Target, the CpmJ protein from Halomonas: MSKHLFFLLVYFFSTNAMAFSQLELTDGVNRIDLNRNGMEDYVIASIYDRNMSYSNNSLTFFIRLPNGELSIIPAANRDTFTWLDHRIFSGAITIRDNRLFESDNGVFLVVAKKHTENRDLFGPGPFTFEVYGIQQSSQHPGAPLYEWSLLKTFESTGQHASSEQAFLEIDAEALKRGNN

Starting design, a 68-residue minibinder: MKSRSTQLLEELFEAIAEKKIPVTVQGFYGKDSSNLIKIYDEDDNLLIDISKSSIKVYDEDGELLYES

Computed backbone of the complex, before any changes:
Amino acid sequence: MSKHLFFLLVYFFSTNAMAFSQLELTDGVNRIDLNRNGMEDYVIASIYDRNMSYSNNSLTFFIRLPNGELSIIPAANRDTFTWLDHRIFSGAITIRDNRLFESDNGVFLVVAKKHTENRDLFGPGPFTFEVYGIQQSSQHPGAPLYEWSLLKTFESTGQHASSEQAFLEIDAEALKRGNN
Amino acid sequence: MKSRSTQLLEELFEAIAEKKIPVTVQGFYGKDSSNLIKIYDEDDNLLIDISKSSIKVYDEDGELLYES
């Protein structure tokens, strides 16, 4: 009897998989397994100084290749290595930000972008979300090439002043590699 | 199996992570300087300079420890 009850409890807890969470980053270097291959990668969360009146927050990604080497991953547009926020009103409003999330389906980079055309940017407004995942290309000989691939894009259901509030809309349904 | 550059980057990243040292990252892009990354400590000492052709690692006194 107690054996069968123990198996039922273990089975019950085993079927309650983790839903999702935002990954908490410490300023500096963070150890994260970005592609769920059992090897830790590095995420640098830091201040990006472009010689402006205020700094940007940035994320920079180094992935460990199967041969043990570290490789930097460019941003999705491949013109830079670093993902920057975008702040206005002396930093009071963040109209673009980037955050890492984790679910049963993997680790995802979510970009929140406030709609800016013909709008008062101080007040609440809609956001567009872009969800990126690490993808390995098989087109290169030798070591695999990893990149941030855009998996989906969708609109916020609410209106928000800053990205901090917008990110509260992200849930496990958004954190999937899609139907493709 | 790991290159010297990877060993030095890993050692530096592990030290920064363990001590929770804040860092600043400067990125440069464009057709002449694309993919350049410089990483500084909290006192603005350059620690790592990643360029198109090399990775340089420095100590806190600015002395070059390694260049690939």
């Amino acid at each position: 009897m107690s054996k069968h009850l123990f198996f039922l409890l273990v089975y019950f807890f085993s079927t309650n998989a983790m839903a999702f969470s935002q990954l908490e980053l410490t300023d500096g270097v963070n150890r994260i397994d970005l592609n769920r291959n059992g090897m830790e990668d590095y995420v640098i969360a830091s201040i990006y100084d472009r010689n402006m009146s205020y700094s940007n927050n940035s994320l920079t990604f180094f992935i460990r290749l199967p041969n043990g080497e570290l490789s930097i991953i460019p941003a999705a547009n491949r013109d830079t290595f670093t993902w920057l926020d975008h702040r206005i009103f002396s930093g009071a409003i963040t109209i673009r930000d980037n955050r890492l999330f984790e679910s049963d389906n993997g680790v995802f980079l979510v970009v929140a972008k406030k709609h800016t055309e013909n709008r008062d940017l101080f007040g609440p407004g809609p956001f567009t979300f872009e969800v990126y995942g690490i993808q390995q290309s098989s087109q290169h000989p030798g070591a695999p090439l990893y990149e941030w691939s855009l998996l989906k894009t969708f609109e916020s259901t609410g209106q928000h002043a800053s990205s901090e509030q917008a990110f509260l809309e992200i849930d496990a349904e958004a954190l999937k590699r899609g139907n493709n | 199996m790991k290159s010297r550059s990877t060993q030095l980057l890993e050692e530096l990243f592990e030290a920064i992570a363990e001590k929770k040292i804040p860092v600043t990252v400067q990125g440069f892009y464009g057709k002449d300087s694309s993919n350049l990354i410089k990483i500084y400590d909290e006192d603005d000492n350059l620690l790592i300079d990643i360029s198109k052709s090399s990775i340089k690692v420095y100590d806190e006194d600015g002395e070059l420890l390694y260049e690939s």

The site lay mainly on the target's strands, where Val29, Tyr42, Ile44, Phe62 and Leu70 formed a largely hydrophobic patch bordered by Arg31, Arg64 and Glu69. The binder's first helix covered this patch, its first strand ran alongside target residues 46 to 48, and other parts reached the target loop carrying Asp79, Thr80 and Phe81.

All structures and binding effects described here were model predictions, and experiments might show otherwise. Each round was compared with the template, the best design up to that point.

## Round 1

The change A15E replaced a helix residue that had no steady contact with the target. The predicted effect was about neutral, and the template stayed the same. Glu15 made no steady contact either, which probably explained why the added charge mattered so little.

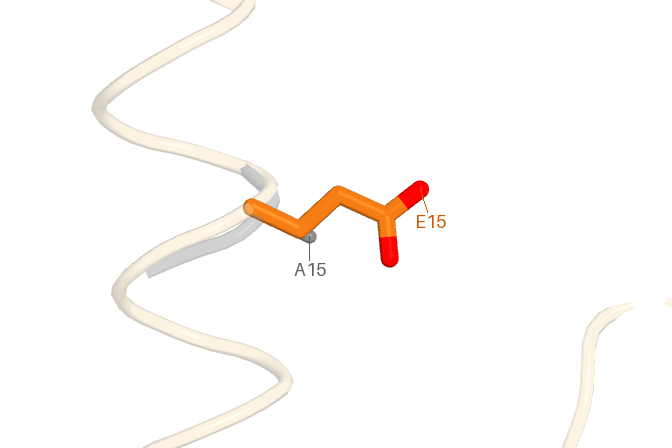
The binder's A15E change, with no target residue near enough to draw; close-ups show old side chains in gray, new ones in orange and target residues in blue. These views use one predicted model apiece and draw its polar contacts as dashes; only those that persist from model to model count as bonds in the text.

## Round 2

S3T, F13K and N35D were made together. The binder's Ser3 had hydrogen-bonded to target Glu69, Phe13 had rested on the hydrophobic patch, and Asn35 had touched target Phe81. The combination was predicted to impair binding and was dropped. No reliable binding pose emerged. A charge on the patch was a plausible cause, although this round could not separate the changes.

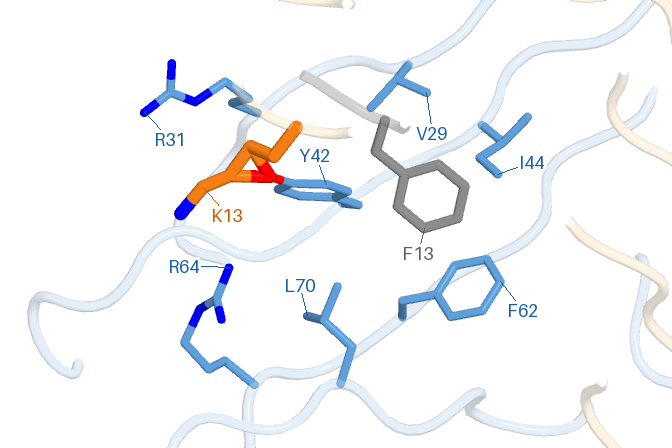
F13K with target Val29, Arg31, Tyr42, Ile44, Phe62, Arg64 and Leu70.

## Round 3

F13K was next combined with V23A and G27L. Besides Phe13 on the patch, this altered Val23, which lay against target Gly28, and Gly27, whose backbone hydrogen-bonded to target Tyr48. The variant came out behind in the prediction. It could not be placed with confidence, and suspicion fell on the lysine shared with round 2.

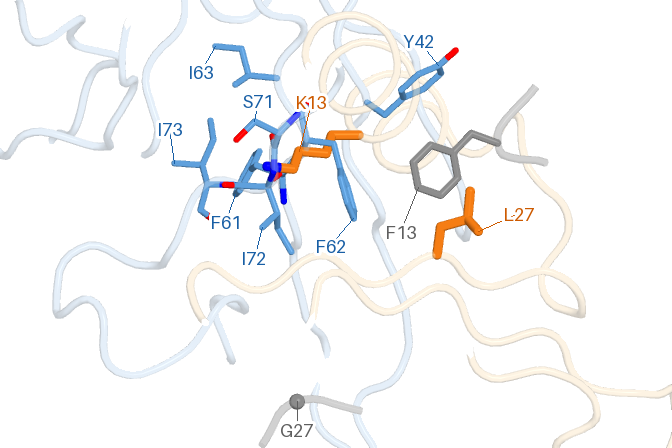
F13K and G27L, laid onto the template's pose, with target Tyr42, Phe61, Phe62, Ile63, Ser71, Ile72 and Ile73.

## Round 4

F13K alone replaced the ring that contacted target Val29, Tyr42, Ile44, Phe62 and Leu70. It was expected to reduce affinity. Again there was no dependable pose, so this change could by itself account for the previous two results. Lysine probably covered the patch poorly, and burying its charge would be costly.

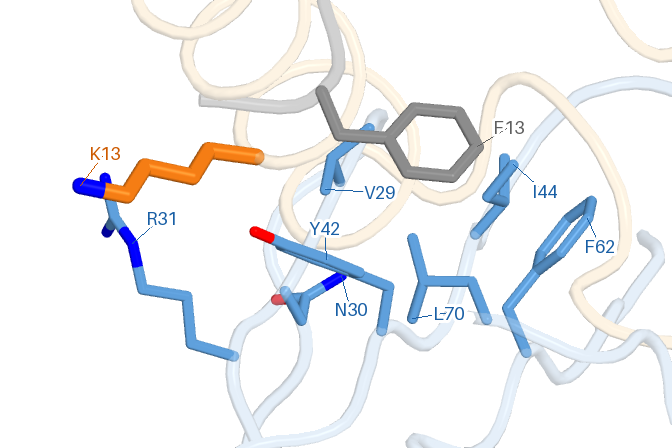
F13K, laid onto the template's pose, with target Val29, Asn30, Arg31, Tyr42, Ile44, Phe62 and Leu70.

## Round 5

F13I exchanged the same ring on the patch for a branched aliphatic side chain. The predicted effect was negative. The pose was again uncertain, suggesting that hydrophobicity was not enough and that the patch suited phenylalanine's size and flat shape.

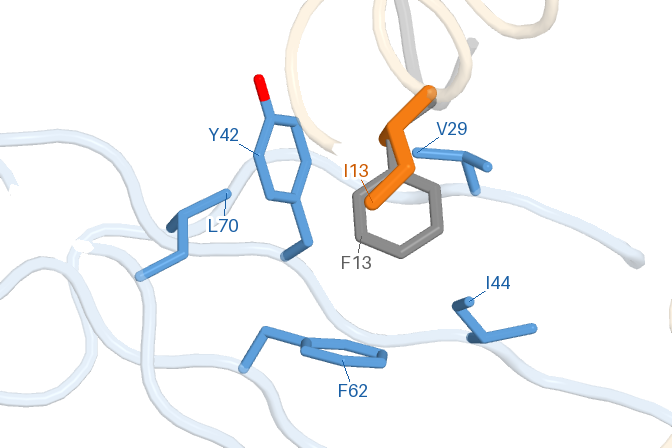
F13I with target Val29, Tyr42, Ile44, Phe62 and Leu70.

## Round 6

L12A was paired with I37L. In the binder, Leu12 had no steady target contact, while Ile37, on the second strand, leaned on target Phe81. The pair was predicted to improve binding and became the template.

Leu37 now met target Thr60 and Phe62, and the binder's Leu36 took over Phe81 from Asn35 and Ile37. Binder Leu9 and Thr24 also reached target Phe62 and Ile47, respectively, while Phe13 left Leu70. Leucine's different branching may have seated the strand better, but an indirect contribution from Ala12, still away from the target, was not excluded.

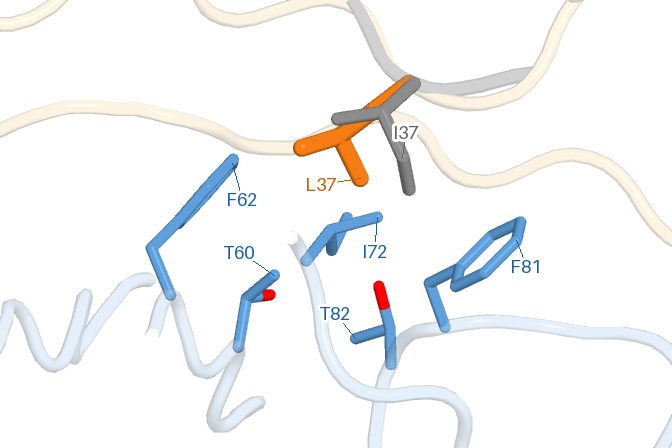
I37L with target Thr60, Phe62, Ile72, Phe81 and Thr82.

## Round 7

G27W added a large side chain where the binder's backbone had hydrogen-bonded to target Tyr48. This change came out behind in the prediction. Trp27 lay against target Tyr48, Thr80 and Phe81, but the hydrogen bond disappeared and binder Leu37 lost target Thr60. The bulk probably disturbed a close approach that glycine allowed.

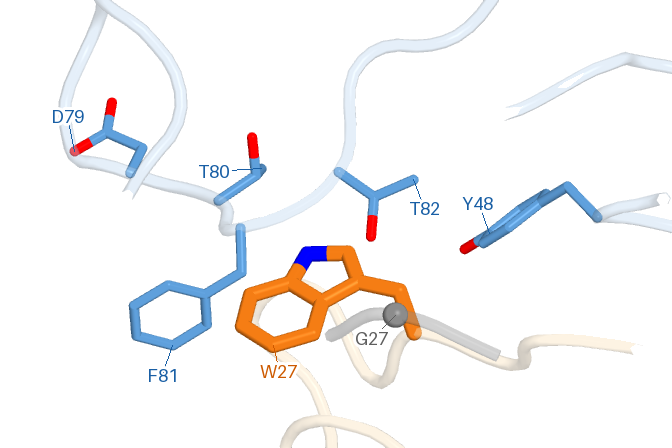
G27W with target Tyr48, Asp79, Thr80, Phe81 and Thr82.

## Round 8

E10N altered a helix glutamate that formed a salt bridge with target Arg64 and touched target Tyr42. Affinity was expected to fall sharply. No trustworthy pose remained. Shorter and uncharged, asparagine could not form that salt bridge, which had probably helped to position the helix.

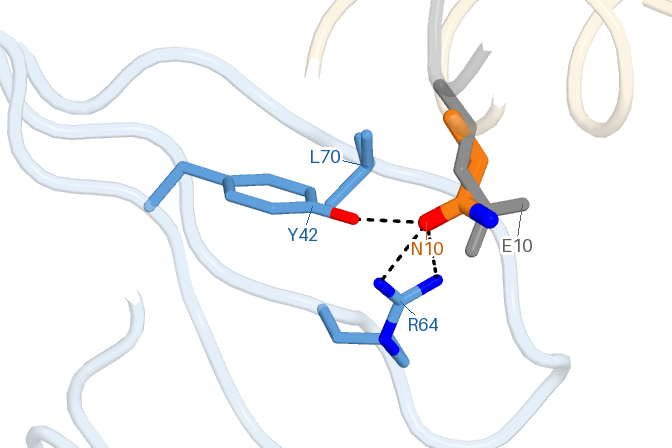
E10N with target Tyr42, Arg64 and Leu70.

## Round 9

This round combined E14D, L36F and L37A. The binder's Glu14 had formed a salt bridge with target Arg31 and both touched and hydrogen-bonded to Tyr42; Leu36 had contacted target Phe81, and Leu37 target Thr60 and Phe62. The set was predicted to impair binding.

Asp14 kept both polar interactions, but Phe36 only grazed target Phe81 and Ala37 only brushed target Ile72. Contacts also shifted elsewhere. Looser packing of the second strand was a likely cause, though no change was isolated.

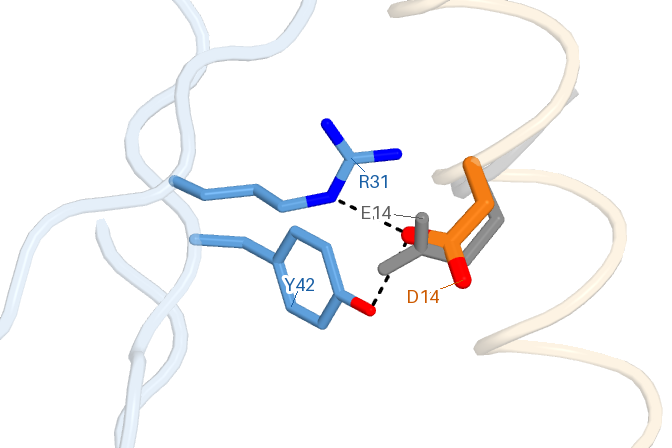
E14D with target Arg31 and Tyr42.

## Round 10

S3N and V25N replaced a serine hydrogen-bonded to target Glu69 and a valine that touched target Ser46 and paired, backbone to backbone, with Ile47 and Asp49. The predicted effect was negative. Each asparagine kept only a marginal contact, and binder Thr6 lost its hydrogen bonds to target Glu69 and Leu70. New contacts elsewhere apparently did not make up for weaker bonding at both the helix start and the strand.

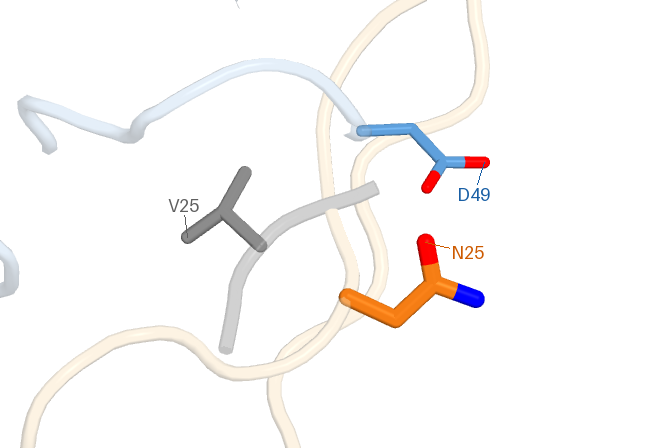
V25N with target Asp49, the old binder laid onto the new pose.

## Round 11

V25Y and L36F put aromatic rings in place of the valine paired with the target strand and the leucine on target Phe81. Together they were expected to reduce affinity. Tyr25 retained target Ser46 and Ile47 but lost the backbone bond to Asp49, and Phe36 had no steady contact. Valine's preference for strands may have mattered here and in round 10, although neither round isolated it.

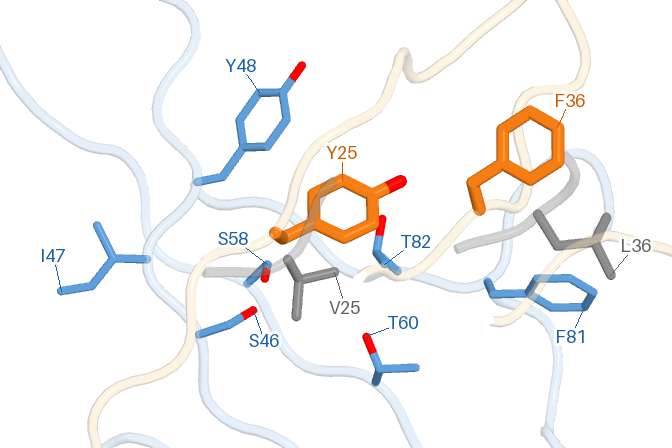
V25Y and L36F with target Ser46, Ile47, Tyr48, Ser58, Thr60, Phe81 and Thr82.

## Round 12

T24K changed a first-strand threonine that lay against target Ile47 and Asp49. It came out ahead in the prediction and was carried forward. Lys24 only lightly touched target Ser46, Ile47 and Asp49, but farther along, binder Phe28 and Gly30 gained backbone hydrogen bonds to target Thr80 and Asp79, respectively. Those bonds may have supplied the gain. Attraction to Asp49 was also possible, although no salt bridge appeared.

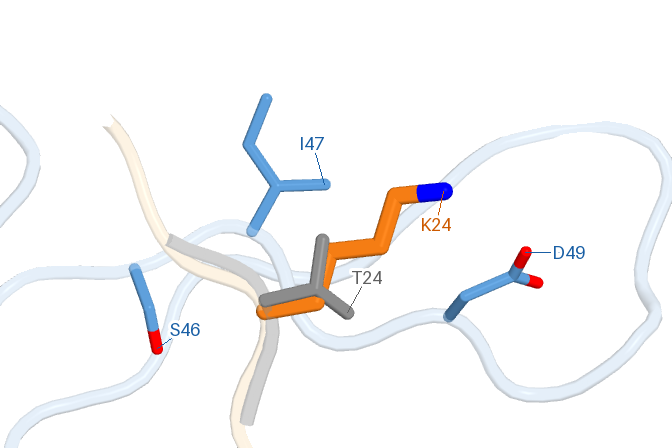
T24K with target Ser46, Ile47 and Asp49.

## Round 13

K24P replaced that lysine, with its light contacts to the target strand. The predicted effect was strongly negative. The pose shifted, Pro24 only skimmed target Ser46 and Ile47, and the recently gained bonds to Asp79 and Thr80 were lost. Proline lacks a backbone NH and fits strands poorly, so it probably distorted this part of the binder.

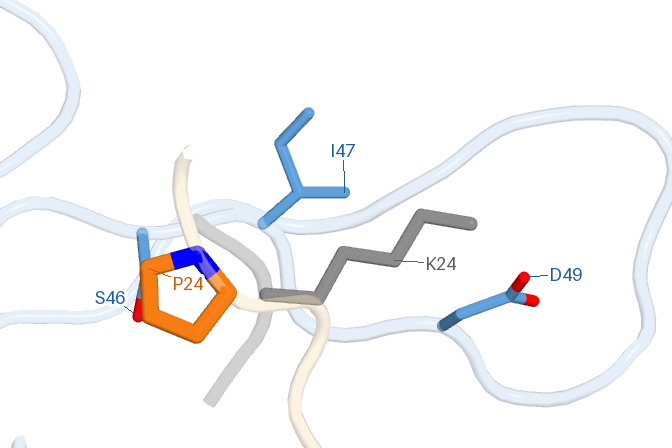
K24P with target Ser46, Ile47 and Asp49.

## Round 14

A15E, G30P and I55V were introduced together. The binder's Ala15 and Ile55 had no steady target contacts, whereas Gly30, in a loop, made a backbone hydrogen bond with target Asp79. The trio was expected to enhance affinity, and all three entered the template.

Pro30 traded that bond for packing against target Phe81, while Glu15 and Val55 stayed clear of the target. Proline may have stiffened the loop while offering the aromatic ring a nonpolar partner. A15E had been neutral earlier, but the contributions of G30P and I55V were not separated.

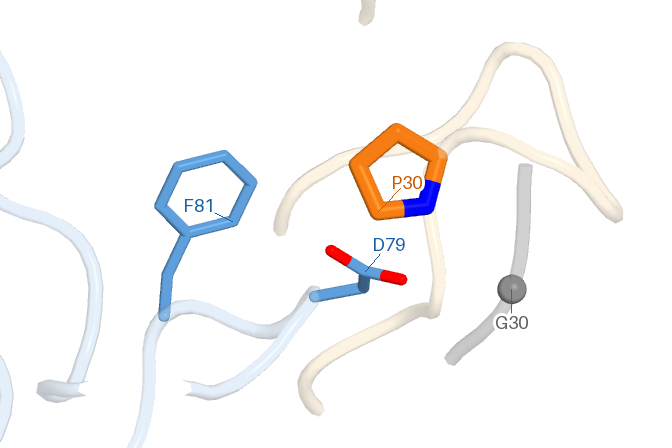
G30P with target Asp79 and Phe81, the old binder laid onto the new pose.

## Round 15

F13I was tried on the updated template, where Phe13 contacted target Val29, Tyr42, Ile44 and Phe62. It was predicted to impair binding severely. This time a pose was obtained, in which Ile13 missed Ile44 and binder Val23 lost target Gly28. Binder Leu9 settled onto target Phe62 and Leu70, but apparently could not compensate for the missing ring.

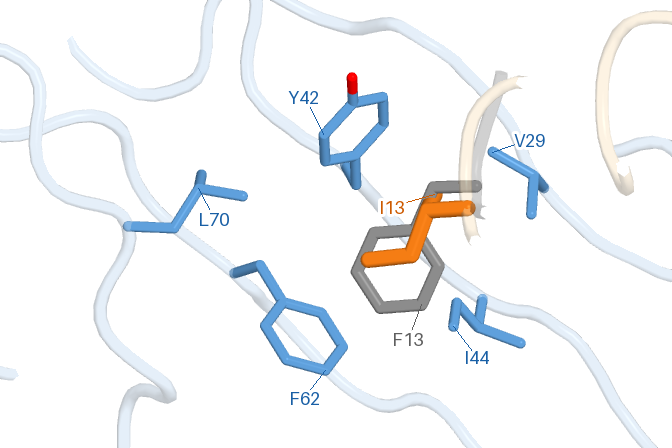
F13I with target Val29, Tyr42, Ile44, Phe62 and Leu70.

## Round 16

T6E altered a helix threonine that touched target Glu69 and Leu70, hydrogen-bonding to the former and to the backbone of the latter. The variant came out far behind in the prediction. Glu6 kept the bond to Leu70, but both it and binder Ser3 lost their hydrogen bonds to Glu69. Repulsion between the neighboring carboxylates was a likely reason.

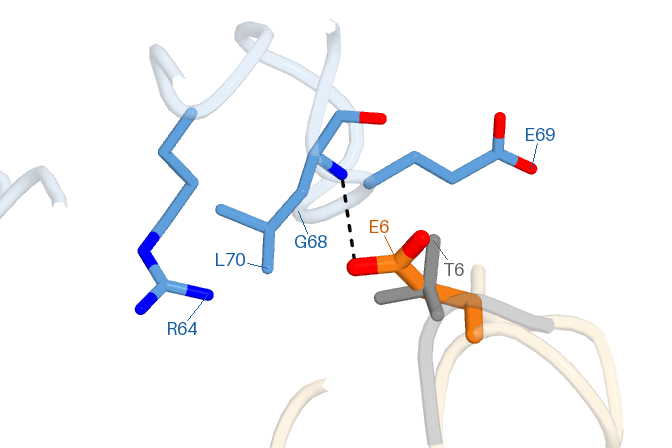
T6E with target Arg64, Gly68, Glu69 and Leu70.

## Round 17

L9F, E14D and L36A were combined. The binder's Leu9 had grazed target Phe62 and Leu70, Glu14 had engaged target Arg31 and Tyr42, and Leu36 had rested on target Phe81. A large reduction in affinity was expected. Without a reliable pose, crowding by Phe9, the shorter reach of Asp14 and lost packing at Ala36 all remained possible causes.

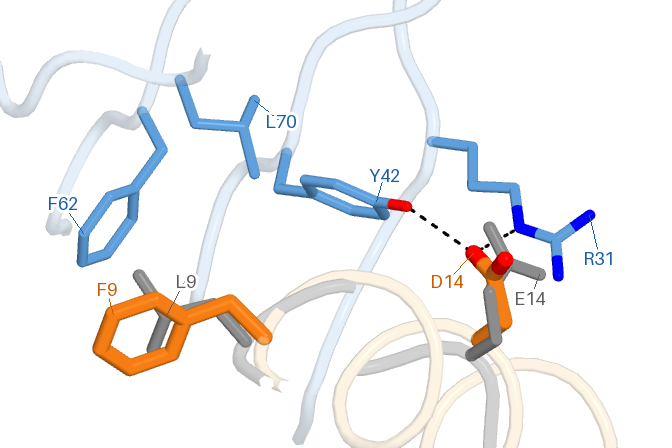
E14D and L9F with target Arg31, Tyr42, Phe62 and Leu70.

## Round 18

K2R, F13Y and F28S replaced a lysine close to the like-charged target Arg64, the ring on the patch, and a phenylalanine lightly touching target Asp79, Thr80 and Phe81. Their predicted effect was strongly negative.

Arg2 stayed near Arg64 and added a contact with target Gly68, Tyr13 kept the old ring's partners, and Ser28 still brushed Thr80 and Phe81. These similar contacts did not explain the result. A buried hydroxyl or a less stable binder strand might have contributed.

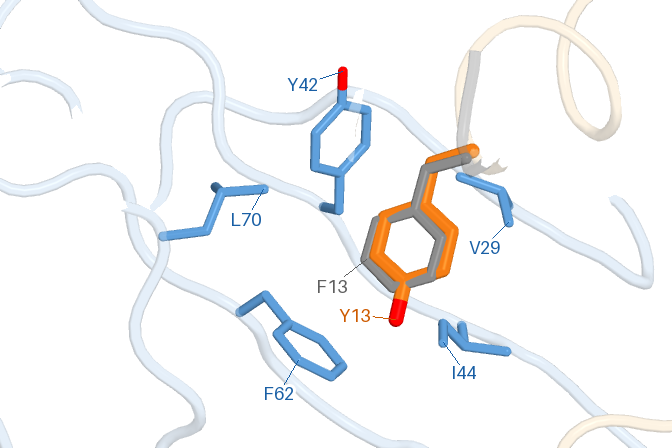
F13Y with target Val29, Tyr42, Ile44, Phe62 and Leu70.

## The final design and the target's preferences

The best design, from round 14, carried L12A, A15E, T24K, G30P, I37L and I55V. It came out far ahead of the start in the prediction, with a confidently modelled interface.

Final sequence: MKSRSTQLLEEAFEEIAEKKIPVKVQGFYPKDSSNLLKIYDEDDNLLIDISKSSVKVYDEDGELLYES

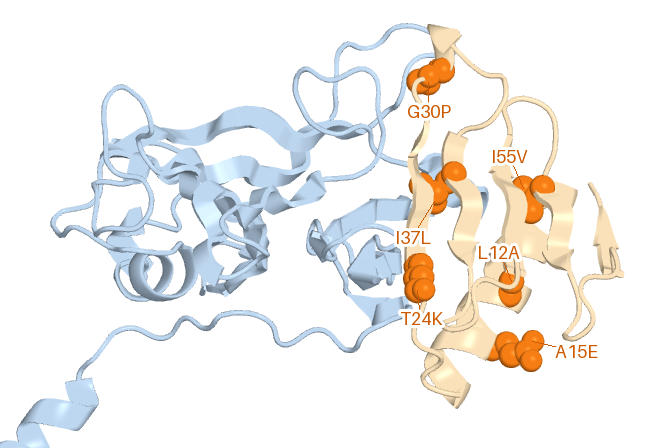
The final complex, with the target in pale blue, the binder in pale orange and side chains that differ from the start as orange spheres.

On the binder's helix, the predictions favored phenylalanine at position 13, covering target Val29, Tyr42, Ile44 and Phe62. Around it they favored acids facing the target's arginines, Glu10 for Arg64 and Glu14 for Arg31, and the small hydroxyl side chains of Ser3 and Thr6 beside target Glu69.

Along the target's strand, they favored Lys24, Val25 and the compact Gly27 in the binder. Leu37 suited target Thr60 and Phe62, while Leu36 and Pro30 gave target Phe81 nonpolar partners. Support for positions 3, 14, 25, 30, 36 and 37 came only from contacts and combined changes, and was therefore less certain.

The predictions most clearly argued against lysine or isoleucine at binder position 13, loss of the acid at 10, glutamate at 6, proline at 24 and tryptophan at 27.